Biochemist: The target is DNA polymerase III subunit beta from Chromatiaceae: MGAAMTPDSLTLDAARRFLDTVASLYPFRQAWLFGSRARGDARPDSDLDIALLLKGPRGAFIPAKLALDDLAYDVLLETGIHIQPLPLWQDDWDLPETFPNPALIAAIRREGVPL

The starting nanobody, numbered sequentially, is: EVQLVESGGGLVQPGGSLRLSCAASGRTSGLRRMAWFRQAPGQEREFVAGILVRVGVTLYADSVRGRFTNSRDNSKNTLYLQMNSLRAEDTAVYYCAAKTLAKSGNLTNENAWQYWGQGTLVTVSS

Co-folded model of the target and the binder:
């Protein structure tokens, strides 16, 4: 088993810009890098997958996803890095069987890099 | 190149309602974000509500969530703030803000915004 790769400075800068934009508008408990960049098998043009564990009661996924994508677009224009945000709520994290893709939650738990 | 004019302020009793309008004119096709801020005497401008113009998603400060509704009429380039259940602490000059630049950063910070209106006074008497 290979060691998890540490995210490069460009990846960390893009993630920080995104999380700073999000934090005051969508307060979150935790964020993780996941997907190919967390596994260390990303291409230079791979998306930056970020899971966000949002505070508060479970909201509607699609409006949250649309808003986060729109905020991520600013980071794309600034850095050239395409962020794919995934909103989650505590119930999704605690009870993954109720999430449409439970395997995705399991992958974040296994491979996710805290941000 | 974007001008913002607020209207609708006035004197209202606690528990009452007001609706604020912000008319945008000029080069409005590039608007990405609009917001309401407010400023009570001796205080900094405080974020109240925002809208992500392209997707129509609205955002609220915790102090107004559930009482205020932010909305936008794209055909008139007008942002509205419906304020219900008003309290004395809502007394302030309300400002409309807008931005066209795609720039990350804390959108509740007044320094993130390019264009500002002149403000409209809301007084909640108690």
């Amino acid at each position: 088993m290979g060691a998890a790769m540490t995210p490069d400075s460009l990846t960390l800068d893009a993630a920080r810009r995104f999380l700073d934009t999000v934090a005051s508008l969508y307060p979150f408990r935790q964020a993780w890098l996941f997907g190919s960049r967390a596994r260390g098998d990303a291409r230079p043009d791979s998306d930056l997958d970020i899971a966000l564990l949002l505070k508060g009661p479970r909201g509607a996924f699609i409006p949250a996803k649309l808003a986060l994508d729109d905020l991520a677009y600013d980071v794309l224009l600034e850095t050239g890095i395409h962020i794919q945000p995934l909103p989650l709520w505590q119930d999704d994290w605690d009870l993954p069987e109720t999430f449409p893709n439970p395997a995705l939650i399991a992958a974040i738990r296994r491979e996710g890099v805290p941000l | 190149e974007v001008q913002l004019v607020e209207s609708g302020g006035g004197l209202v009793q606690p528990g009452g309602s007001l609706r604020l309008s912000c008319a945008a004119s000029g080069r409005t096709s590039g608007l990405r974000r609009m917001a309401w801020f407010r400023q009570a005497p001796g205080q900094e401008r405080e974020f109240v509500a925002g809208i992500l113009v392209r997707v129509g998603v609205t955002l609220y400060a915790d102090s107004v969530r559930g009482r205020f509704t932010n909305s936008r009429d794209n055909s008139k380039n007008t942002l509205y703030l419906q304020m219900n259940s008003l309290r004395a602490e809502d007394t302030a000059v309300y400002y409309c803000a807008a931005k066209t630049l795609a720039k990350s950063g804390n959108l509740t910070n007044e320094n993130a915004w390019q264009y500002w209106g002149q403000g409209t006074l809301v007084t909640v008497s108690s």

Structural biologist: Every structure and outcome here is a computed prediction, not a measurement.

Biochemist: Does binding rise after Thr108→Arg in the binder's CDR3?

Structural biologist: Yes, it is predicted to rise, making this the current lead. Threonine rests against target Ser24; the longer arginine also hydrogen-bonds to its backbone, as binder Leu107 now does. These bonds may outweigh the contacts lost by binder Phe47, Leu59 and Asn106.

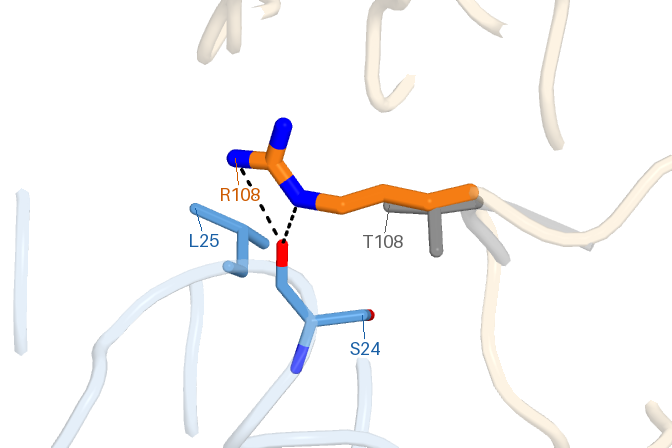
Thr108→Arg beside target Ser24 and Leu25, with the old side chain gray, the new orange and target residues blue. Throughout, dashed lines are the polar contacts of just the one model drawn; a bond that most other predictions lack is treated as absent in the text.

Biochemist: Should Leu59→Ser + Ser104→His bind worse than the current lead?

Structural biologist: Yes, far worse in the prediction, with no reliable placement on the target. Binder Leu59 lies against target Leu25, while binder Ser104 touches target Arg17 and hydrogen-bonds to Glu78. Disturbing either could be responsible.

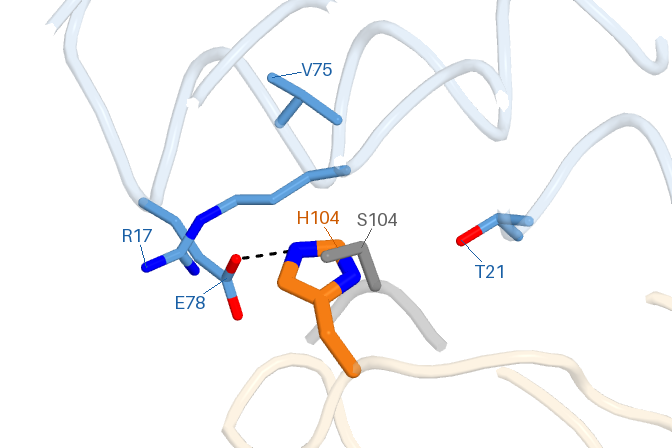
Ser104→His near target Arg17 and Glu78.

Biochemist: Would I regret ordering Val57→Thr + Lys99→Arg?

Structural biologist: No, predicted binding improves, and both carry forward. In CDR2, Thr57 keeps valine's contact with target Ala67 and adds Leu25. In CDR3, Arg99 grazes target Asp74, where lysine had no stable contact. Binder Leu107 loses its hydrogen bond, but extra packing or charge attraction may compensate.

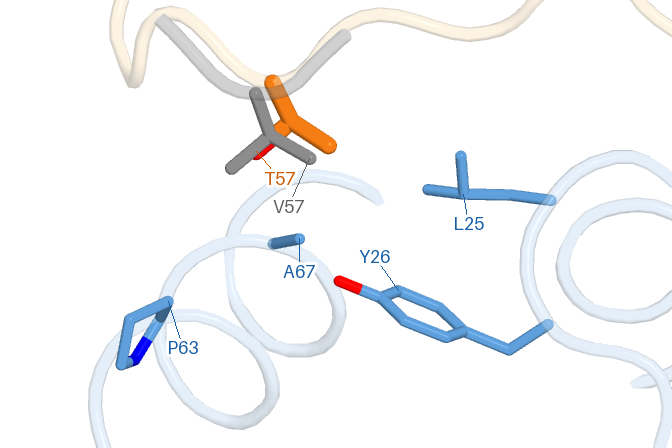
Val57→Thr near target Leu25 and Ala67.

Biochemist: Does Arg99→Pro + Leu107→Pro raise binding?

Structural biologist: No, predicted binding falls sharply, and no convincing complex forms. The original residues only brush target Asp74 and Ser24, respectively, so the damage may come from proline constraining the CDR3 backbone.

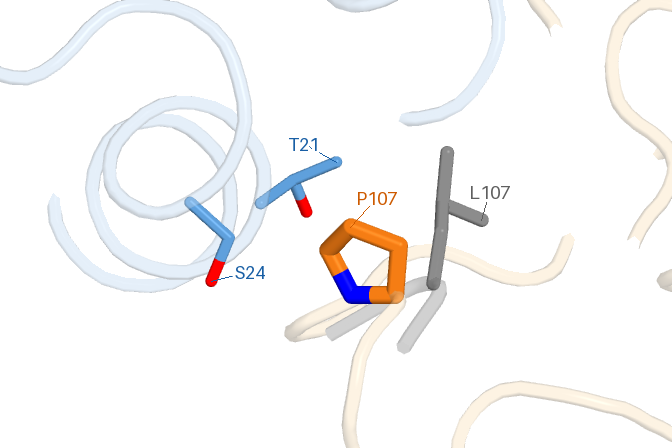
Leu107→Pro near target Thr21 and Ser24.

Biochemist: Should we expect weaker binding from Arg54→Lys + Ala102→Asn?

Structural biologist: Yes, it is predicted to be much weaker, with the binder's position uncertain. Binder Arg54 only skims target Asp70, whereas binder Ala102 nestles against target Asp74 and Leu77. Larger, polar asparagine may fit poorly there, though this trial doesn't separate the substitutions.

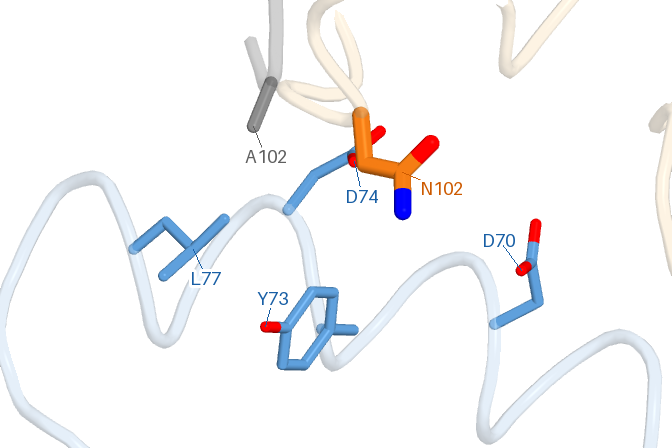
Ala102→Asn, overlaid on the earlier design's pose, near target Asp74 and Leu77.

Biochemist: Is Arg33→Tyr + Ser104→Tyr an order I'd regret?

Structural biologist: Probably; modelled binding gets far worse, with no dependable pose. Arg33 in CDR1 forms salt bridges with target Asp70 and Asp74, which neutral tyrosine cannot replace. A bulky ring at binder position 104 may also disrupt the hydrogen bonds to target Glu78.

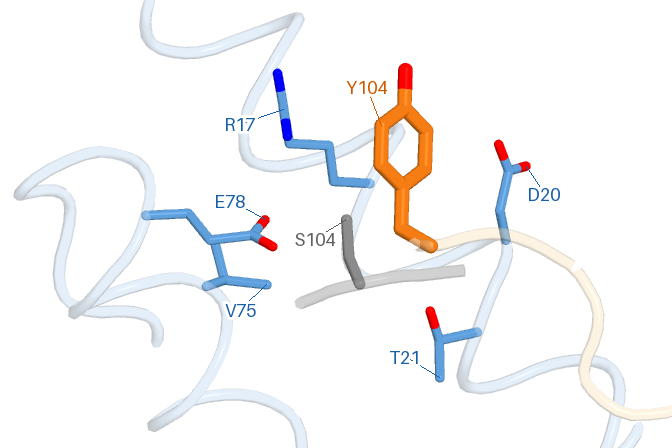
Ser104→Tyr near target Arg17, Thr21 and Glu78.

Biochemist: Does binding go up with Arg32→Val + Gly105→Ser?

Structural biologist: No, it is computed to fall. CDR1 loses Arg32's salt bridge to target Asp74, a plausible cause, even though binder Arg54 now pairs with target Asp70 and Asp74. Binder Ser105 keeps glycine's backbone hydrogen bond to target Thr21, but could carry its own cost.

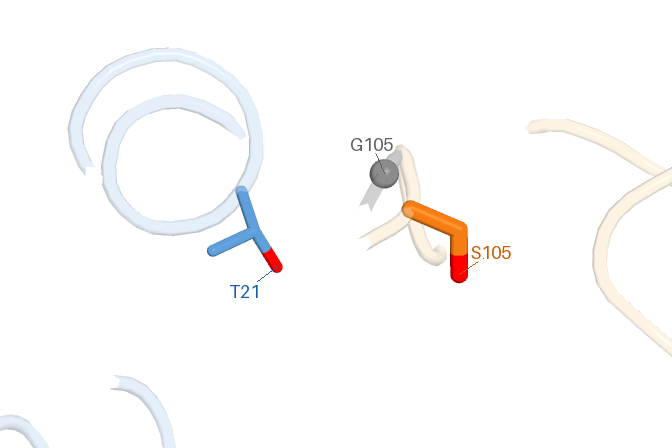
Gly105→Ser beside target Thr21.

Biochemist: Should Ala102→Trp bind less well than the current lead?

Structural biologist: Yes, the prediction is worse. Tryptophan keeps the contact with target Leu77 but trades Asp74 for Tyr73, while binder Arg32 gains a salt bridge to target Asp70. Small alanine seems to sit better against this helix.

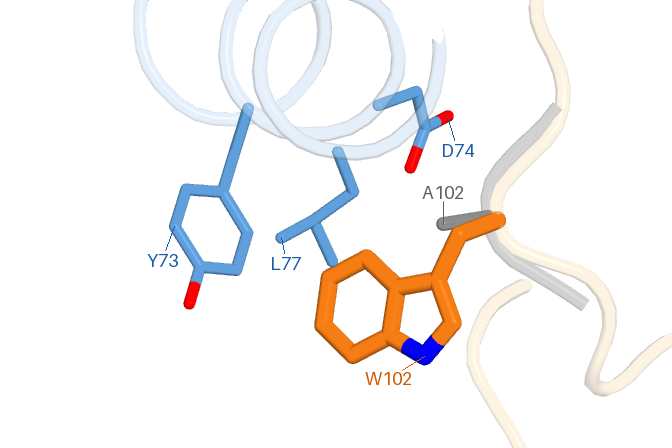
Ala102→Trp near target Tyr73, Asp74 and Leu77.

Biochemist: Would I regret Thr58→Leu + Ser104→Leu?

Structural biologist: Probably; expected binding drops steeply. Binder Leu104 touches target Arg17, Asp74, Val75 and Glu78, but serine's hydrogen bonds to Glu78 vanish, and greasy packing is probably a poor replacement. Binder position 58 also loses its faint touch on target Leu25, and binder Ala102 its packing against target Asp74.

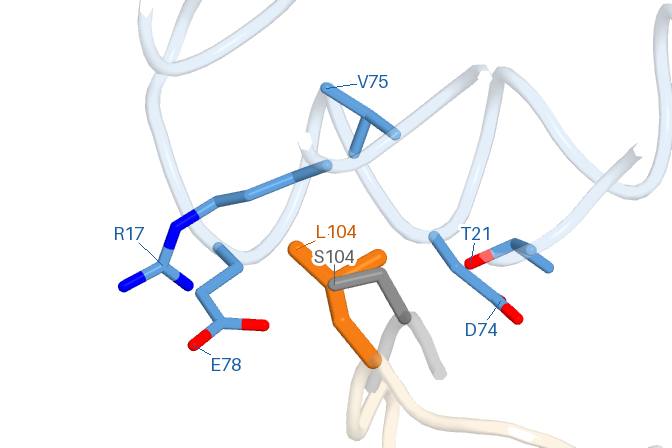
Ser104→Leu among target Arg17, Asp74, Val75 and Glu78.

Biochemist: Does binding rise after Leu59→Arg + Asn106→Gln?

Structural biologist: No, predicted binding falls a long way, leaving no trustworthy pose. Arginine puts a charge where leucine made a hydrophobic contact with target Leu25. That seems the likelier cause, since binder Asn106 hardly reaches target Ser24.

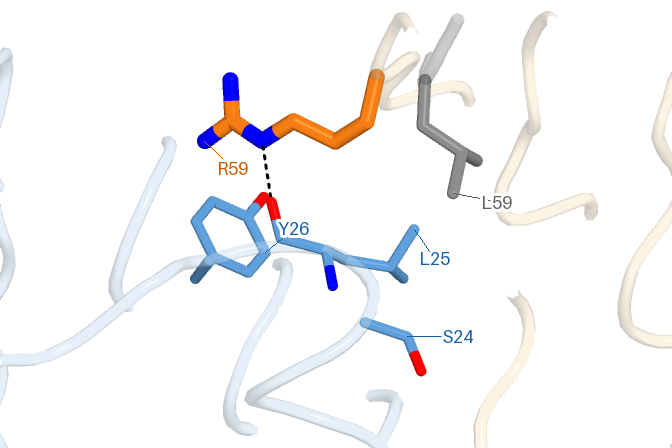
Leu59→Arg near target Ser24, Leu25 and Tyr26.

Biochemist: Should Met34→Glu + Ala112→Tyr bind worse?

Structural biologist: No, it is predicted to bind better, and becomes the current lead. Binder position 34 has no stable target contact before or after, and Tyr112 in CDR3 just reaches target Asp74, unlike alanine. The contacts don't explain the gain.

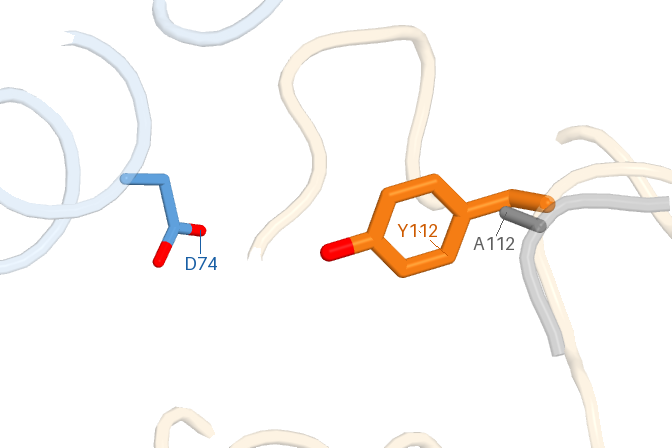
Ala112→Tyr near target Asp74.

Biochemist: Would ordering Thr58→Leu + Gly105→Glu disappoint me?

Structural biologist: Probably; computed binding worsens. Binder position 58 again loses its light contact with target Leu25, while binder Glu105 retains the backbone bond to target Thr21. The loop may prefer glycine's flexibility, but neither substitution is tested alone.

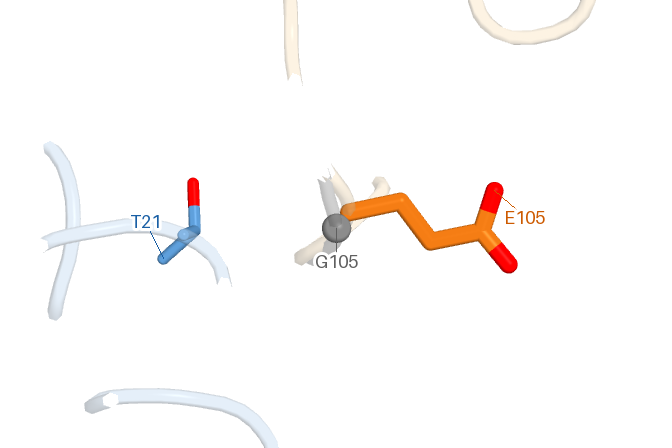
Gly105→Glu beside target Thr21.

Biochemist: Does Leu31→Ile + Gln114→Glu increase binding?

Structural biologist: No, predicted binding stays about level, so the current lead stands. Neither binder position, in CDR1 and CDR3 respectively, consistently touches the target before or after.

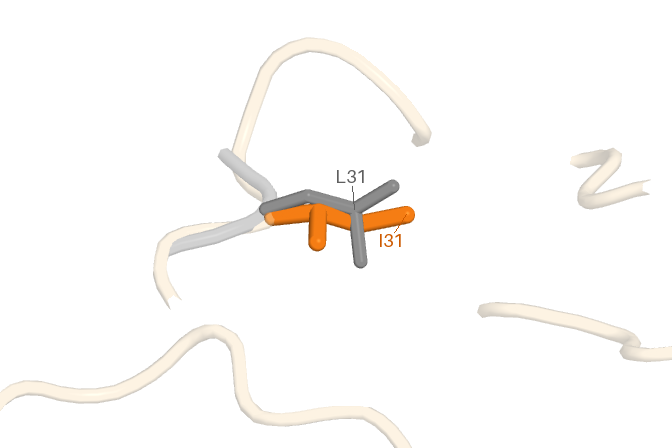
Leu31→Ile, with no target residue close enough to draw.

Biochemist: Should Leu101→Glu + Trp113→Tyr weaken binding?

Structural biologist: No, modelled binding improves, and both are kept. Neither CDR3 position engages the target steadily in either form, but binder Leu107 now settles against target Thr21, suggesting an indirect effect on loop shape.

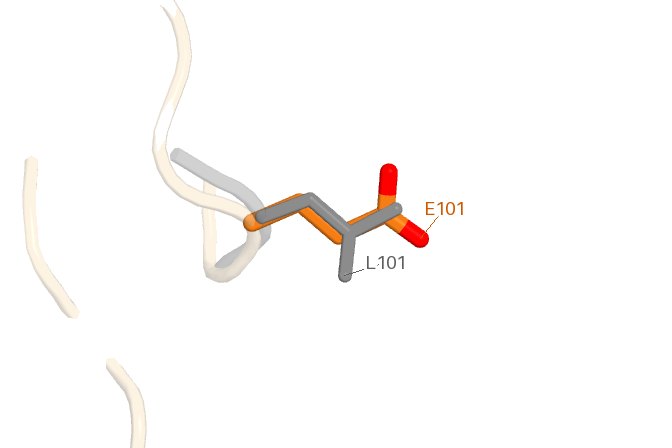
Leu101→Glu, with no target residue within drawing range.

Biochemist: Would I regret ordering Leu107→Gln + Arg108→Thr?

Structural biologist: Probably; predicted binding declines. Both binder positions lose their hydrogen bonds to target Ser24, and their packing against target Thr21 and Ser24 fades to glancing contact. A new contact between binder Leu52 and target Leu25 apparently cannot compensate.

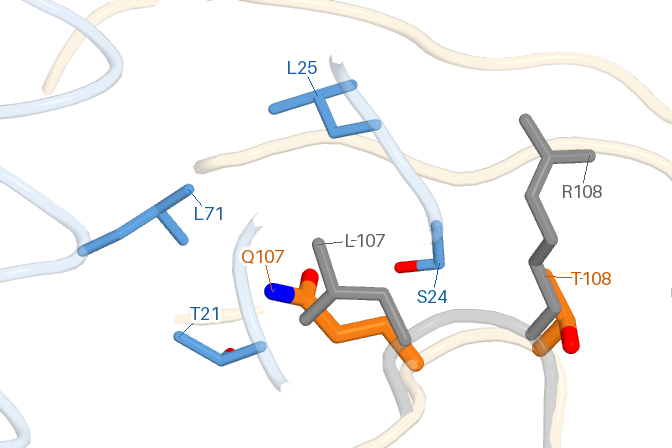
Leu107→Gln + Arg108→Thr near target Thr21, Ser24, Leu25 and Leu71.

Biochemist: Which design is best overall?

Structural biologist: The one carrying Met34→Glu + Val57→Thr + Lys99→Arg + Leu101→Glu + Thr108→Arg + Ala112→Tyr + Trp113→Tyr. Its interface is confidently modelled, and it is predicted to bind far better than the start: EVQLVESGGGLVQPGGSLRLSCAASGRTSGLRREAWFRQAPGQEREFVAGILVRVGTTLYADSVRGRFTNSRDNSKNTLYLQMNSLRAEDTAVYYCAARTEAKSGNLRNENYYQYWGQGTLVTVSS

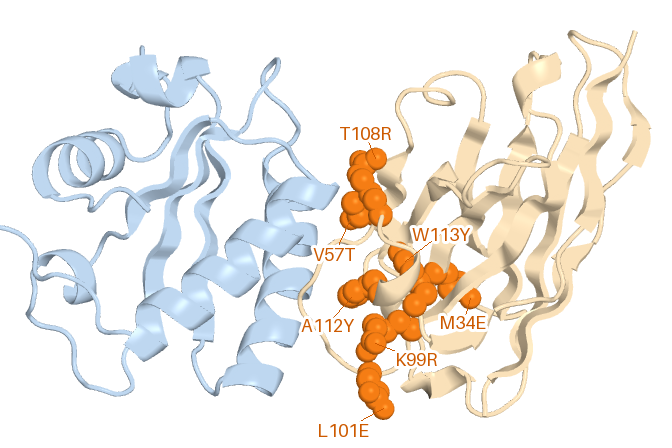
The final complex, with the target pale blue, the binder pale orange and changed side chains as orange spheres.

Biochemist: What does this target want from a binder?

Structural biologist: The predictions favor positive charge facing target Asp70 and Asp74, supplied by binder Arg32 and Arg33. They also favor nonpolar packing from binder Leu52, Thr57 and Leu59 across target Leu25, Ala67 and Leu71. In CDR3 they prefer small residues: Ala102 against target Leu77, Ser104 hydrogen-bonding to target Glu78, and Gly105 bonding through its backbone to target Thr21. Binder Leu107 and Arg108 add packing and hydrogen bonds around target Thr21 and Ser24.

On the binder, they argue against bulk at 102 or 104, polar residues at 59, proline at 99 or 107, and removing the CDR1 arginines. Only the warning at 102 rests on a lone substitution; the others are inferred from pairs.